# Nanobody design against a DUF982 domain-containing protein

Target, a DUF982 domain-containing protein: MYDMKWQAPIVIVLPFPDGPQRIGSVREAADCLMDRWPEPDCSFERDEALRICLEVFEGGASPQQAREAFLAAARAAGYVTTVQPM

Starting nanobody, numbered sequentially along the chain: QVQLQESGGGLVQAGGSLRLSCAASGRTFEYLTVGWFRQAPGKEREFVAAISAKGRSTKYVDSVKGRFTISRDNSKNTVYLEMNSLKPEDTAVYYCGAGVLSLGSSTPPSKYNYWGQGTQVTVSS

Folding the sequences together gives this model.
Amino acid sequence: MYDMKWQAPIVIVLPFPDGPQRIGSVREAADCLMDRWPEPDCSFERDEALRICLEVFEGGASPQQAREAFLAAARAAGYVTTVQPM
Amino acid sequence: QVQLQESGGGLVQAGGSLRLSCAASGRTFEYLTVGWFRQAPGKEREFVAAISAKGRSTKYVDSVKGRFTISRDNSKNTVYLEMNSLKPEDTAVYYCGAGVLSLGSSTPPSKYNYWGQGTQVTVSS
Repeated sequence: MYDMKWQAPIVIVLPFPDGPQRIGSVREAADCLMDRWPEPDCSFERDEALRICLEVFEGGASPQQAREAFLAAARAAGYVTTVQPM
Repeated sequence: QVQLQESGGGLVQAGGSLRLSCAASGRTFEYLTVGWFRQAPGKEREFVAAISAKGRSTKYVDSVKGRFTISRDNSKNTVYLEMNSLKPEDTAVYYCGAGVLSLGSSTPPSKYNYWGQGTQVTVSS
């Protein structure tokens, strides 16, 4: 868990009832991609982000790669995001 | 890296039932969509059913709706296909596949990254 945390968390604004959520780790991002993306509206960016998260869990990618992929997926889905400053 | 192994196939008379299992190894199974496919001799591998990673959504080919049920138990890293009211046309080798994908894109076999070895189901009349 510690090695999976992002130094600069992301705030993503999800539809009601969730609203703004702070995503500060690769695991939190993977769970968000799994639970909060519409199944019929799957996108290449969402699938790619989750694939990269799984690679981080297996030691094949960096947490920063997963963070960048998560941002791309959120923007492709039309979610509002804010990057917290370091 | 996920390894899949099917089991539960066999010979059954028409109208009978079988339960197939797809056992997975690896720590990422709970993030994968799993699909069952089947291949009869001389035919291409065809979609049967799929289940989302959390098990909340399922999809079936029309010819098995009402007869087959897909389910999963993530605590056992296993996906099941309960097959009831079996017909001779259900005879095939059944494969489970897994990958990072949504159910909306789960019918092409090319979307799946991991495959088991297959288990034979034979339905006699």

All structures and binding outcomes here were predicted by computer, and none was measured.

## The binder's position 31 and the surrounding loops

Trial 1 combined Y31N in CDR1 with L103I in CDR3, and predicted binding was reduced. The binder's Y31 had hydrogen-bonded to the target's R27 and D31 while resting against A30, M34, L54 and F57, whereas L103 had no stable contact. Asparagine is probably too short to do both of tyrosine's jobs, but the variant could not be placed reliably on the target.

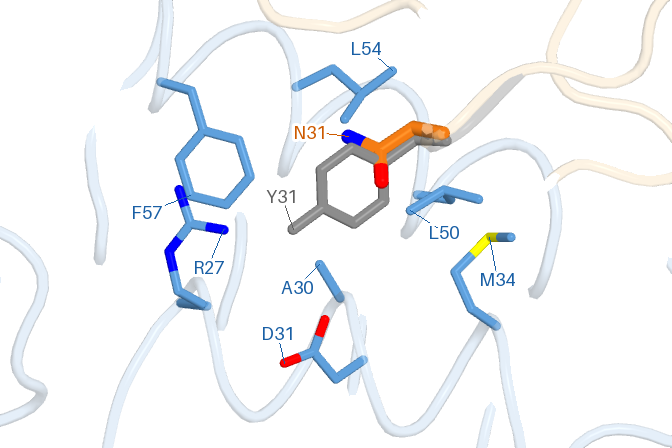
Y31N, overlaid on the earlier pose near the target's D31, M34 and F57, with the old side chain gray, the new one orange and target residues blue. Dashes in these pictures mark polar contacts in a single prediction; the description keeps to bonds found in a majority of the models.

Trial 2 made S52E in CDR2, leaving predicted binding essentially unchanged. The serine had no lasting contact to lose, and the variant's pose was too uncertain to assign any to glutamate. The starting design remained the running best.

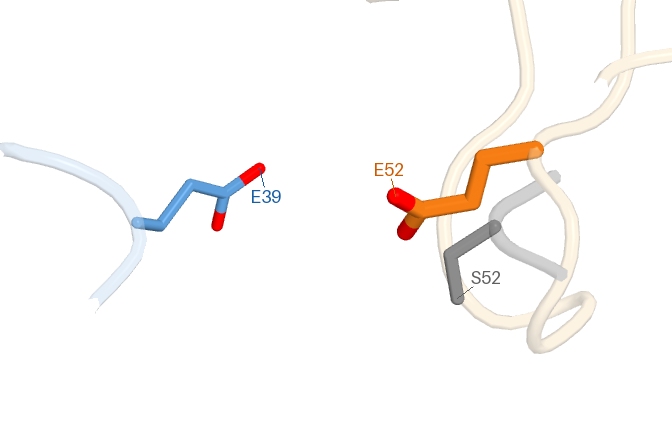
S52E with the target's E39.

With Y31F and A53I in trial 3, computed binding went down. Phenylalanine keeps the ring but lacks the hydroxyl for hydrogen bonding, and isoleucine added bulk in CDR2 where alanine had only grazed the target's M34. No dependable pose emerged, and either change could have been responsible.

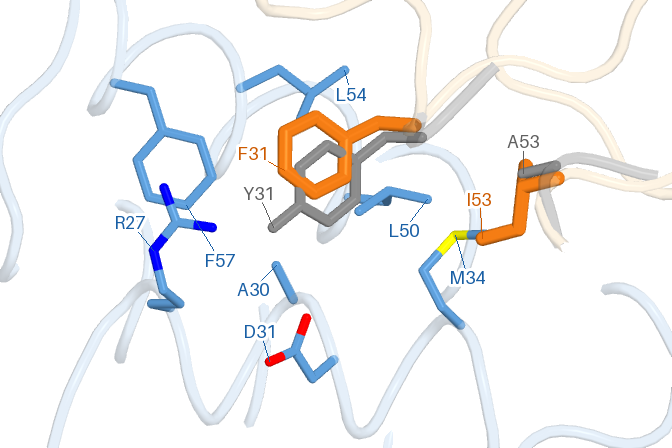
Y31F and A53I, overlaid on the earlier pose near the target's R27, D31 and M34.

Trial 4 tested Y31H alone and gave a predicted loss. The pose was unresolved, but histidine's shorter reach may have kept it from covering the target's hydrophobic patch while also meeting D31.

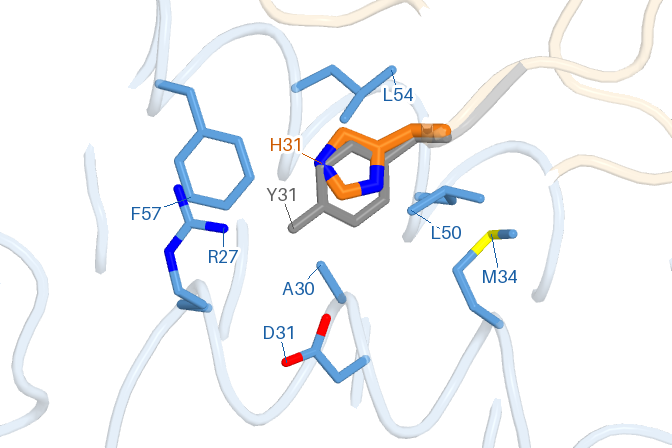
Y31H, overlaid on the earlier pose near the target's D31, M34 and L54.

Y31G, S52L and L103I came together in trial 5, where predicted binding was reduced. Glycine removed the side chain that had covered the target's M34, L54 and F57, while the other changes fell at positions without stable contacts. The missing tyrosine was the likeliest cause, although no trustworthy pose confirmed it.

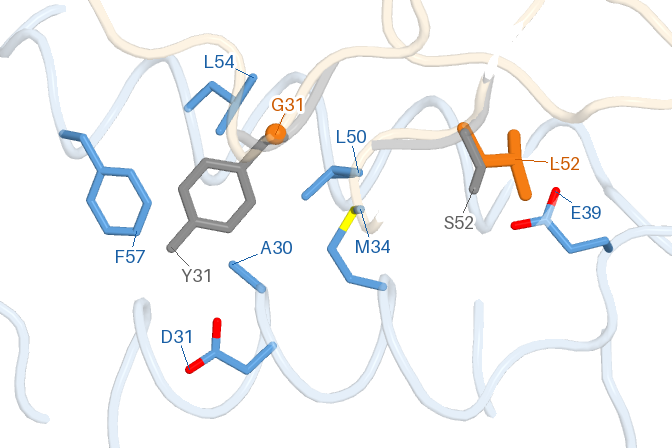
Y31G and S52L, overlaid on the earlier pose near the target's M34, E39 and F57.

Trial 6 paired Y31L with S102D, and computed binding went down. Leucine is hydrophobic but cannot hydrogen-bond through its side chain. Aspartate put a negative charge in CDR3 where serine had touched the target's C42, in an acidic neighbourhood. With the pose uncertain, both were plausible liabilities.

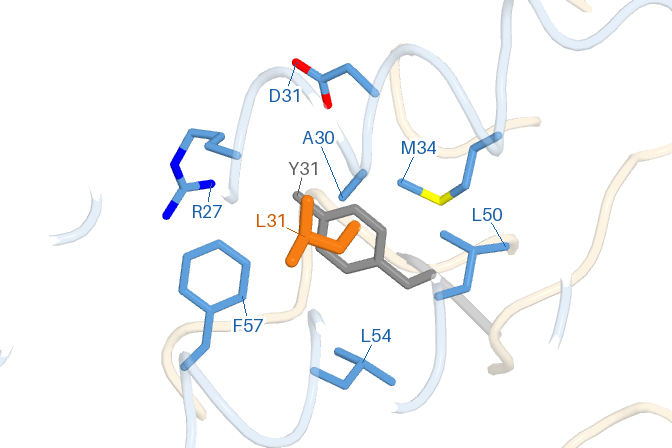
Y31L with the target's D31, M34, L54 and F57.

A predicted loss followed Y31T in trial 7. The variant had no reliable placement. Threonine retains a hydroxyl but holds it near the backbone, so reach seemed to matter as well as polarity.

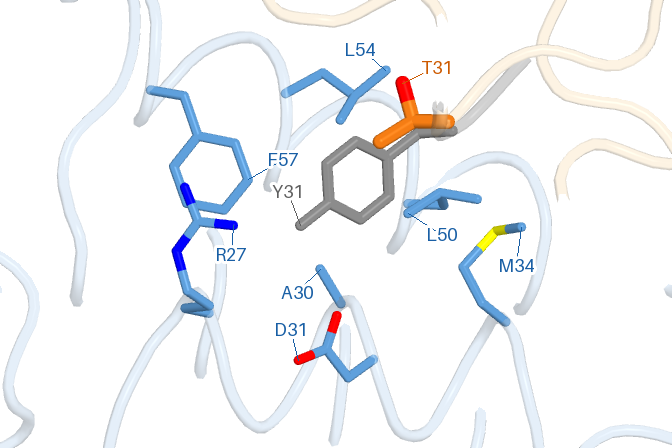
Y31T, overlaid on the earlier pose near the target's R27, D31 and M34.

Trial 8 made Y31G and V100N, and predicted binding was reduced. Besides removing the tyrosine, it put a polar amide in CDR3 where valine had lain against the target's D47 and L50. The pose was unsettled and the effects could not be separated, so the starting design was kept.

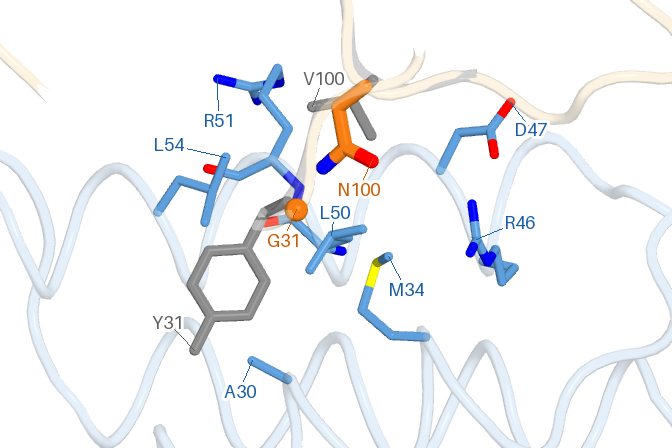
Y31G and V100N, overlaid on the earlier pose near the target's M34, D47 and L50.

## CDR2 and the target's D31 and D35

Trial 9 made K54R in CDR2, and predicted binding was improved. Lysine had rested against the target's M34 and D35. Arginine kept the M34 contact and formed salt bridges with D31 and D35. Both residues are positive, so the advantage probably lay in the broad guanidinium group, which can span acids one helical turn apart. This became the running best.

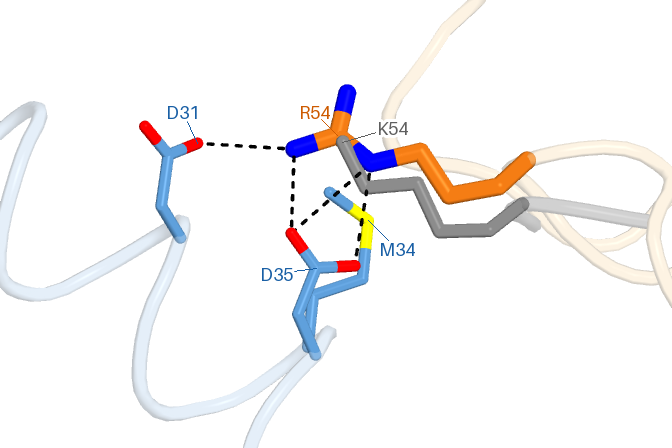
K54R with the target's D31, M34 and D35.

## CDR3 and the edge of CDR1

Trial 10 introduced V100E and S102K in CDR3, and computed binding went up. Glutamate traded valine's contact with the target's D47 for one with R51, stayed against L50 and made a backbone hydrogen bond to R46. Lysine reached the target's C42, where serine in the running best had only skimmed E39.

Elsewhere, the binder's R27 gained a backbone hydrogen bond to the target's E58, its L32 met L54, and its K111 formed a salt bridge with D47, although Y31 left A30. The whole interface seemed to have resettled. Both changes were carried forward.

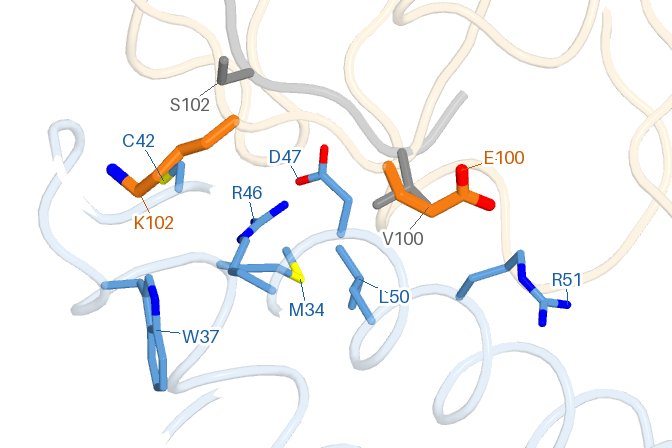
V100E and S102K with the target's C42, R46, L50 and R51.

T28I in CDR1 and S105G in CDR3 produced a large predicted loss in trial 11. Isoleucine preserved threonine's packing against the target's L54, F57 and E58, but lost its hydrogen bond to E58. Glycine gave up a faint contact with E39. Despite new contacts from the binder's Q1 and Y31, those of L32 with L54 and K111 with D47 vanished, as did E100's hydrogen bond to R46. The missing hydroxyl, a looser CDR3 or both may have unseated the binder.

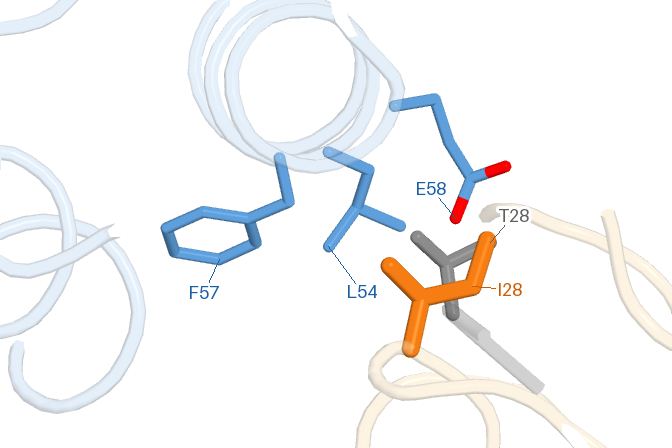
T28I with the target's L54, F57 and E58.

In trial 12, E100V and L101F left predicted binding about the same. Valine kept the backbone hydrogen bond to the target's R46 and the packing on L50 and R51, and added D47. Phenylalanine, like leucine, only brushed R46 and D47. Position 100 apparently did not need a charge, and the running best stood.

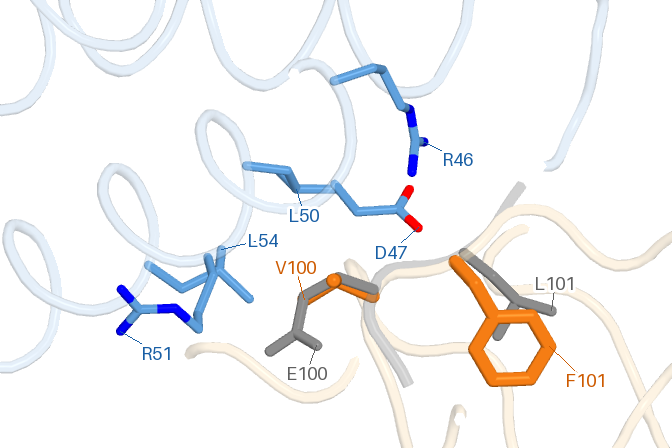
E100V and L101F with the target's R46, D47, L50 and R51.

Trial 13 paired E100V with K102G, and computed binding went down. Glycine lost the target's C42, and valine now touched only D47 and L50. The binder's R27, L32 and K111 also lost the contacts gained in trial 10. Since valine had been tolerated in trial 12, removing lysine was the likelier cause.

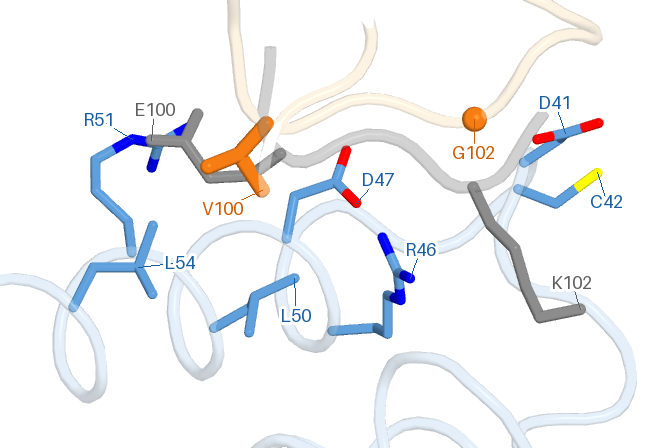
E100V and K102G with the target's C42, D47 and L50.

Trial 14 brought E100V, L103I and N113D, all in CDR3, and gave a predicted gain. Valine made the same contacts as in trial 12, and position 103 still had no stable partner. Asparagine 113 had likewise had none, but aspartate lay against the target's R51 and formed a salt bridge with it. That charge pair was the most plausible explanation, though it was not tested alone. All three changes entered the running best.

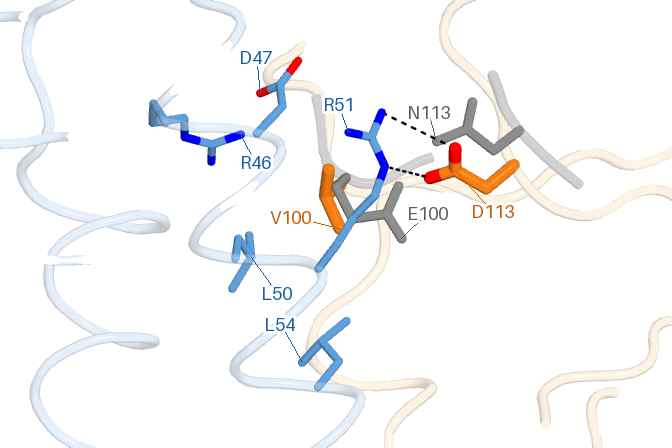
E100V and N113D with the target's D47, L50 and R51.

## The CDR1 and CDR3 faces together

With G26V and L32F in CDR1 and D113Q in CDR3, trial 15 sent computed binding sharply down. Valine made fuller contact with the target's E58, and phenylalanine kept leucine's contact with L54. Neutral glutamine, however, lost the salt bridge and scarcely reached R51. The binder's R27 also lost its hydrogen bond to E58, and Y31 slipped off A30 and F57. Its G104 gained a backbone hydrogen bond to E39, while K102 neared the like-charged R46. Both the lost charge pair and a displaced CDR1 may have contributed.

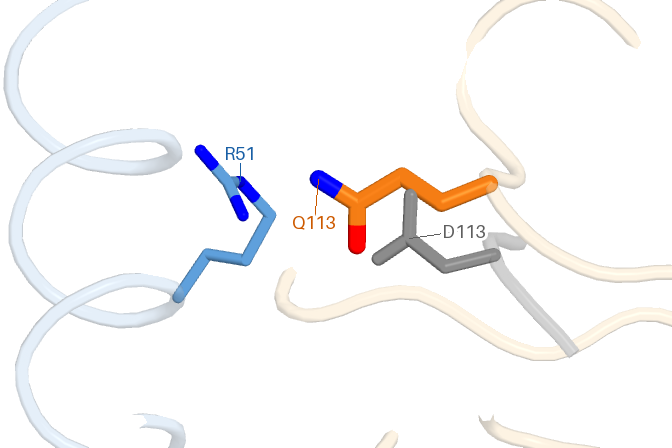
D113Q with the target's R51.

Predicted binding was improved by E30S in CDR1 and L101H in CDR3 in trial 16. Before and after, position 30 only grazed the target's M34, and position 101 only grazed R46 and D47. The binder's K102 gained a contact with W37, but the changed residues' own contacts did not explain the result. Both changes were kept.

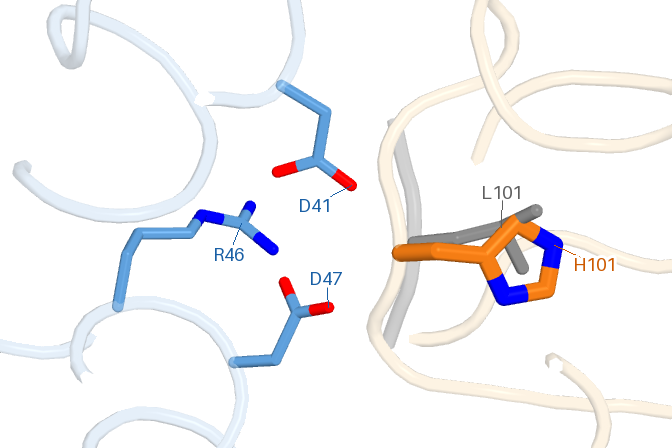
L101H with the target's D41, R46 and D47.

Trial 17 made Y31R and L32Y in CDR1, and computed binding went up. In the running best, Y31 had packed against the target's M1, A30, M34, L54 and F57, without its original hydrogen bonds. Arginine gave up M1 and A30, kept the rest and formed a salt bridge with D31. Tyrosine 32 retained leucine's contact with L54.

Arginine plausibly offered what the earlier replacements had lacked: length for packing together with a polar tip that reached D31. Its effect was not isolated from L32Y, however, and the surrounding design had changed since those trials. The pair was carried forward.

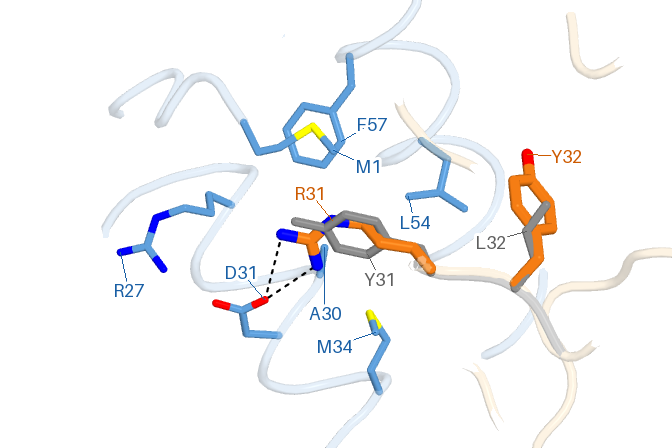
Y31R and L32Y with the target's D31, M34, L54 and F57.

Trial 18 combined K102F and D113N, and predicted binding was reduced. Lysine had hydrogen-bonded to the backbone of the target's M34 and W37 and lain against W37, E39, C42 and R46. Phenylalanine removed the like-charge proximity to R46 and kept most of the packing, but lost C42 and the hydrogen bonds. Asparagine lost the salt bridge and hardly met R51. Either loss of polar contact could have accounted for the result.

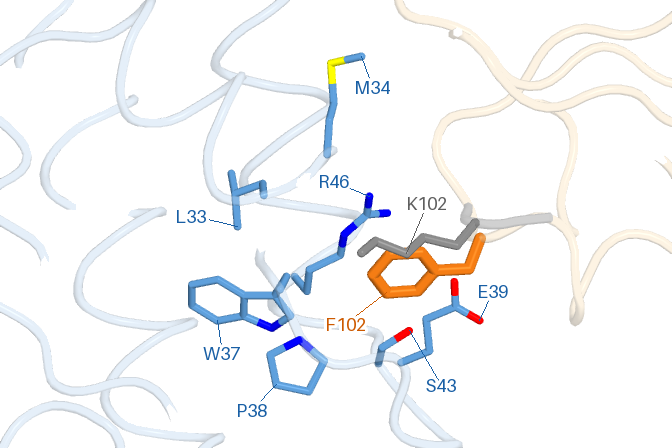
K102F with the target's M34, W37, E39 and R46.

## What the target wants from a binder

The best design was that of trial 17, with a confidently modelled interface and greatly improved predicted binding over the start. It carried E30S, Y31R, L32Y, K54R, L101H, S102K, L103I and N113D, with valine restored at position 100.

Final nanobody: QVQLQESGGGLVQAGGSLRLSCAASGRTFSRYTVGWFRQAPGKEREFVAAISARGRSTKYVDSVKGRFTISRDNSKNTVYLEMNSLKPEDTAVYYCGAGVHKIGSSTPPSKYDYWGQGTQVTVSS

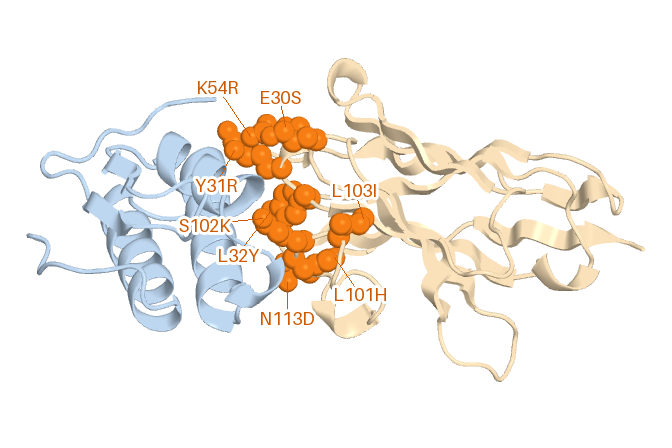
The final complex, with the target pale blue, the binder pale orange and side chains differing from the start as orange spheres.

The predictions favored long side chains with polar tips over the target's M34 and its acidic neighbours. The binder's R31 covered M34, L54 and F57 while pairing with D31, and its R54 bridged D31 and D35. At the edge of this patch, the favored design had Y32 against the target's L54 and a hydroxyl-bearing T28 hydrogen-bonded to E58.

In CDR3, the predictions favored lysine at 102 to reach the target's backbone at M34 and W37, and complementary charges along the adjacent helix: the binder's K111 opposite D47 and D113 opposite R51. Position 100 accepted valine or glutamate against L50, with a backbone hydrogen bond to R46.

The predictions argued against short or purely hydrophobic side chains at the binder's position 31. Designs that removed the hydroxyl at 28, the lysine at 102 or the acid at 113 also fared worse, although each carried other changes. Overall, the models favored packing combined with a polar group that reached a partner on the target.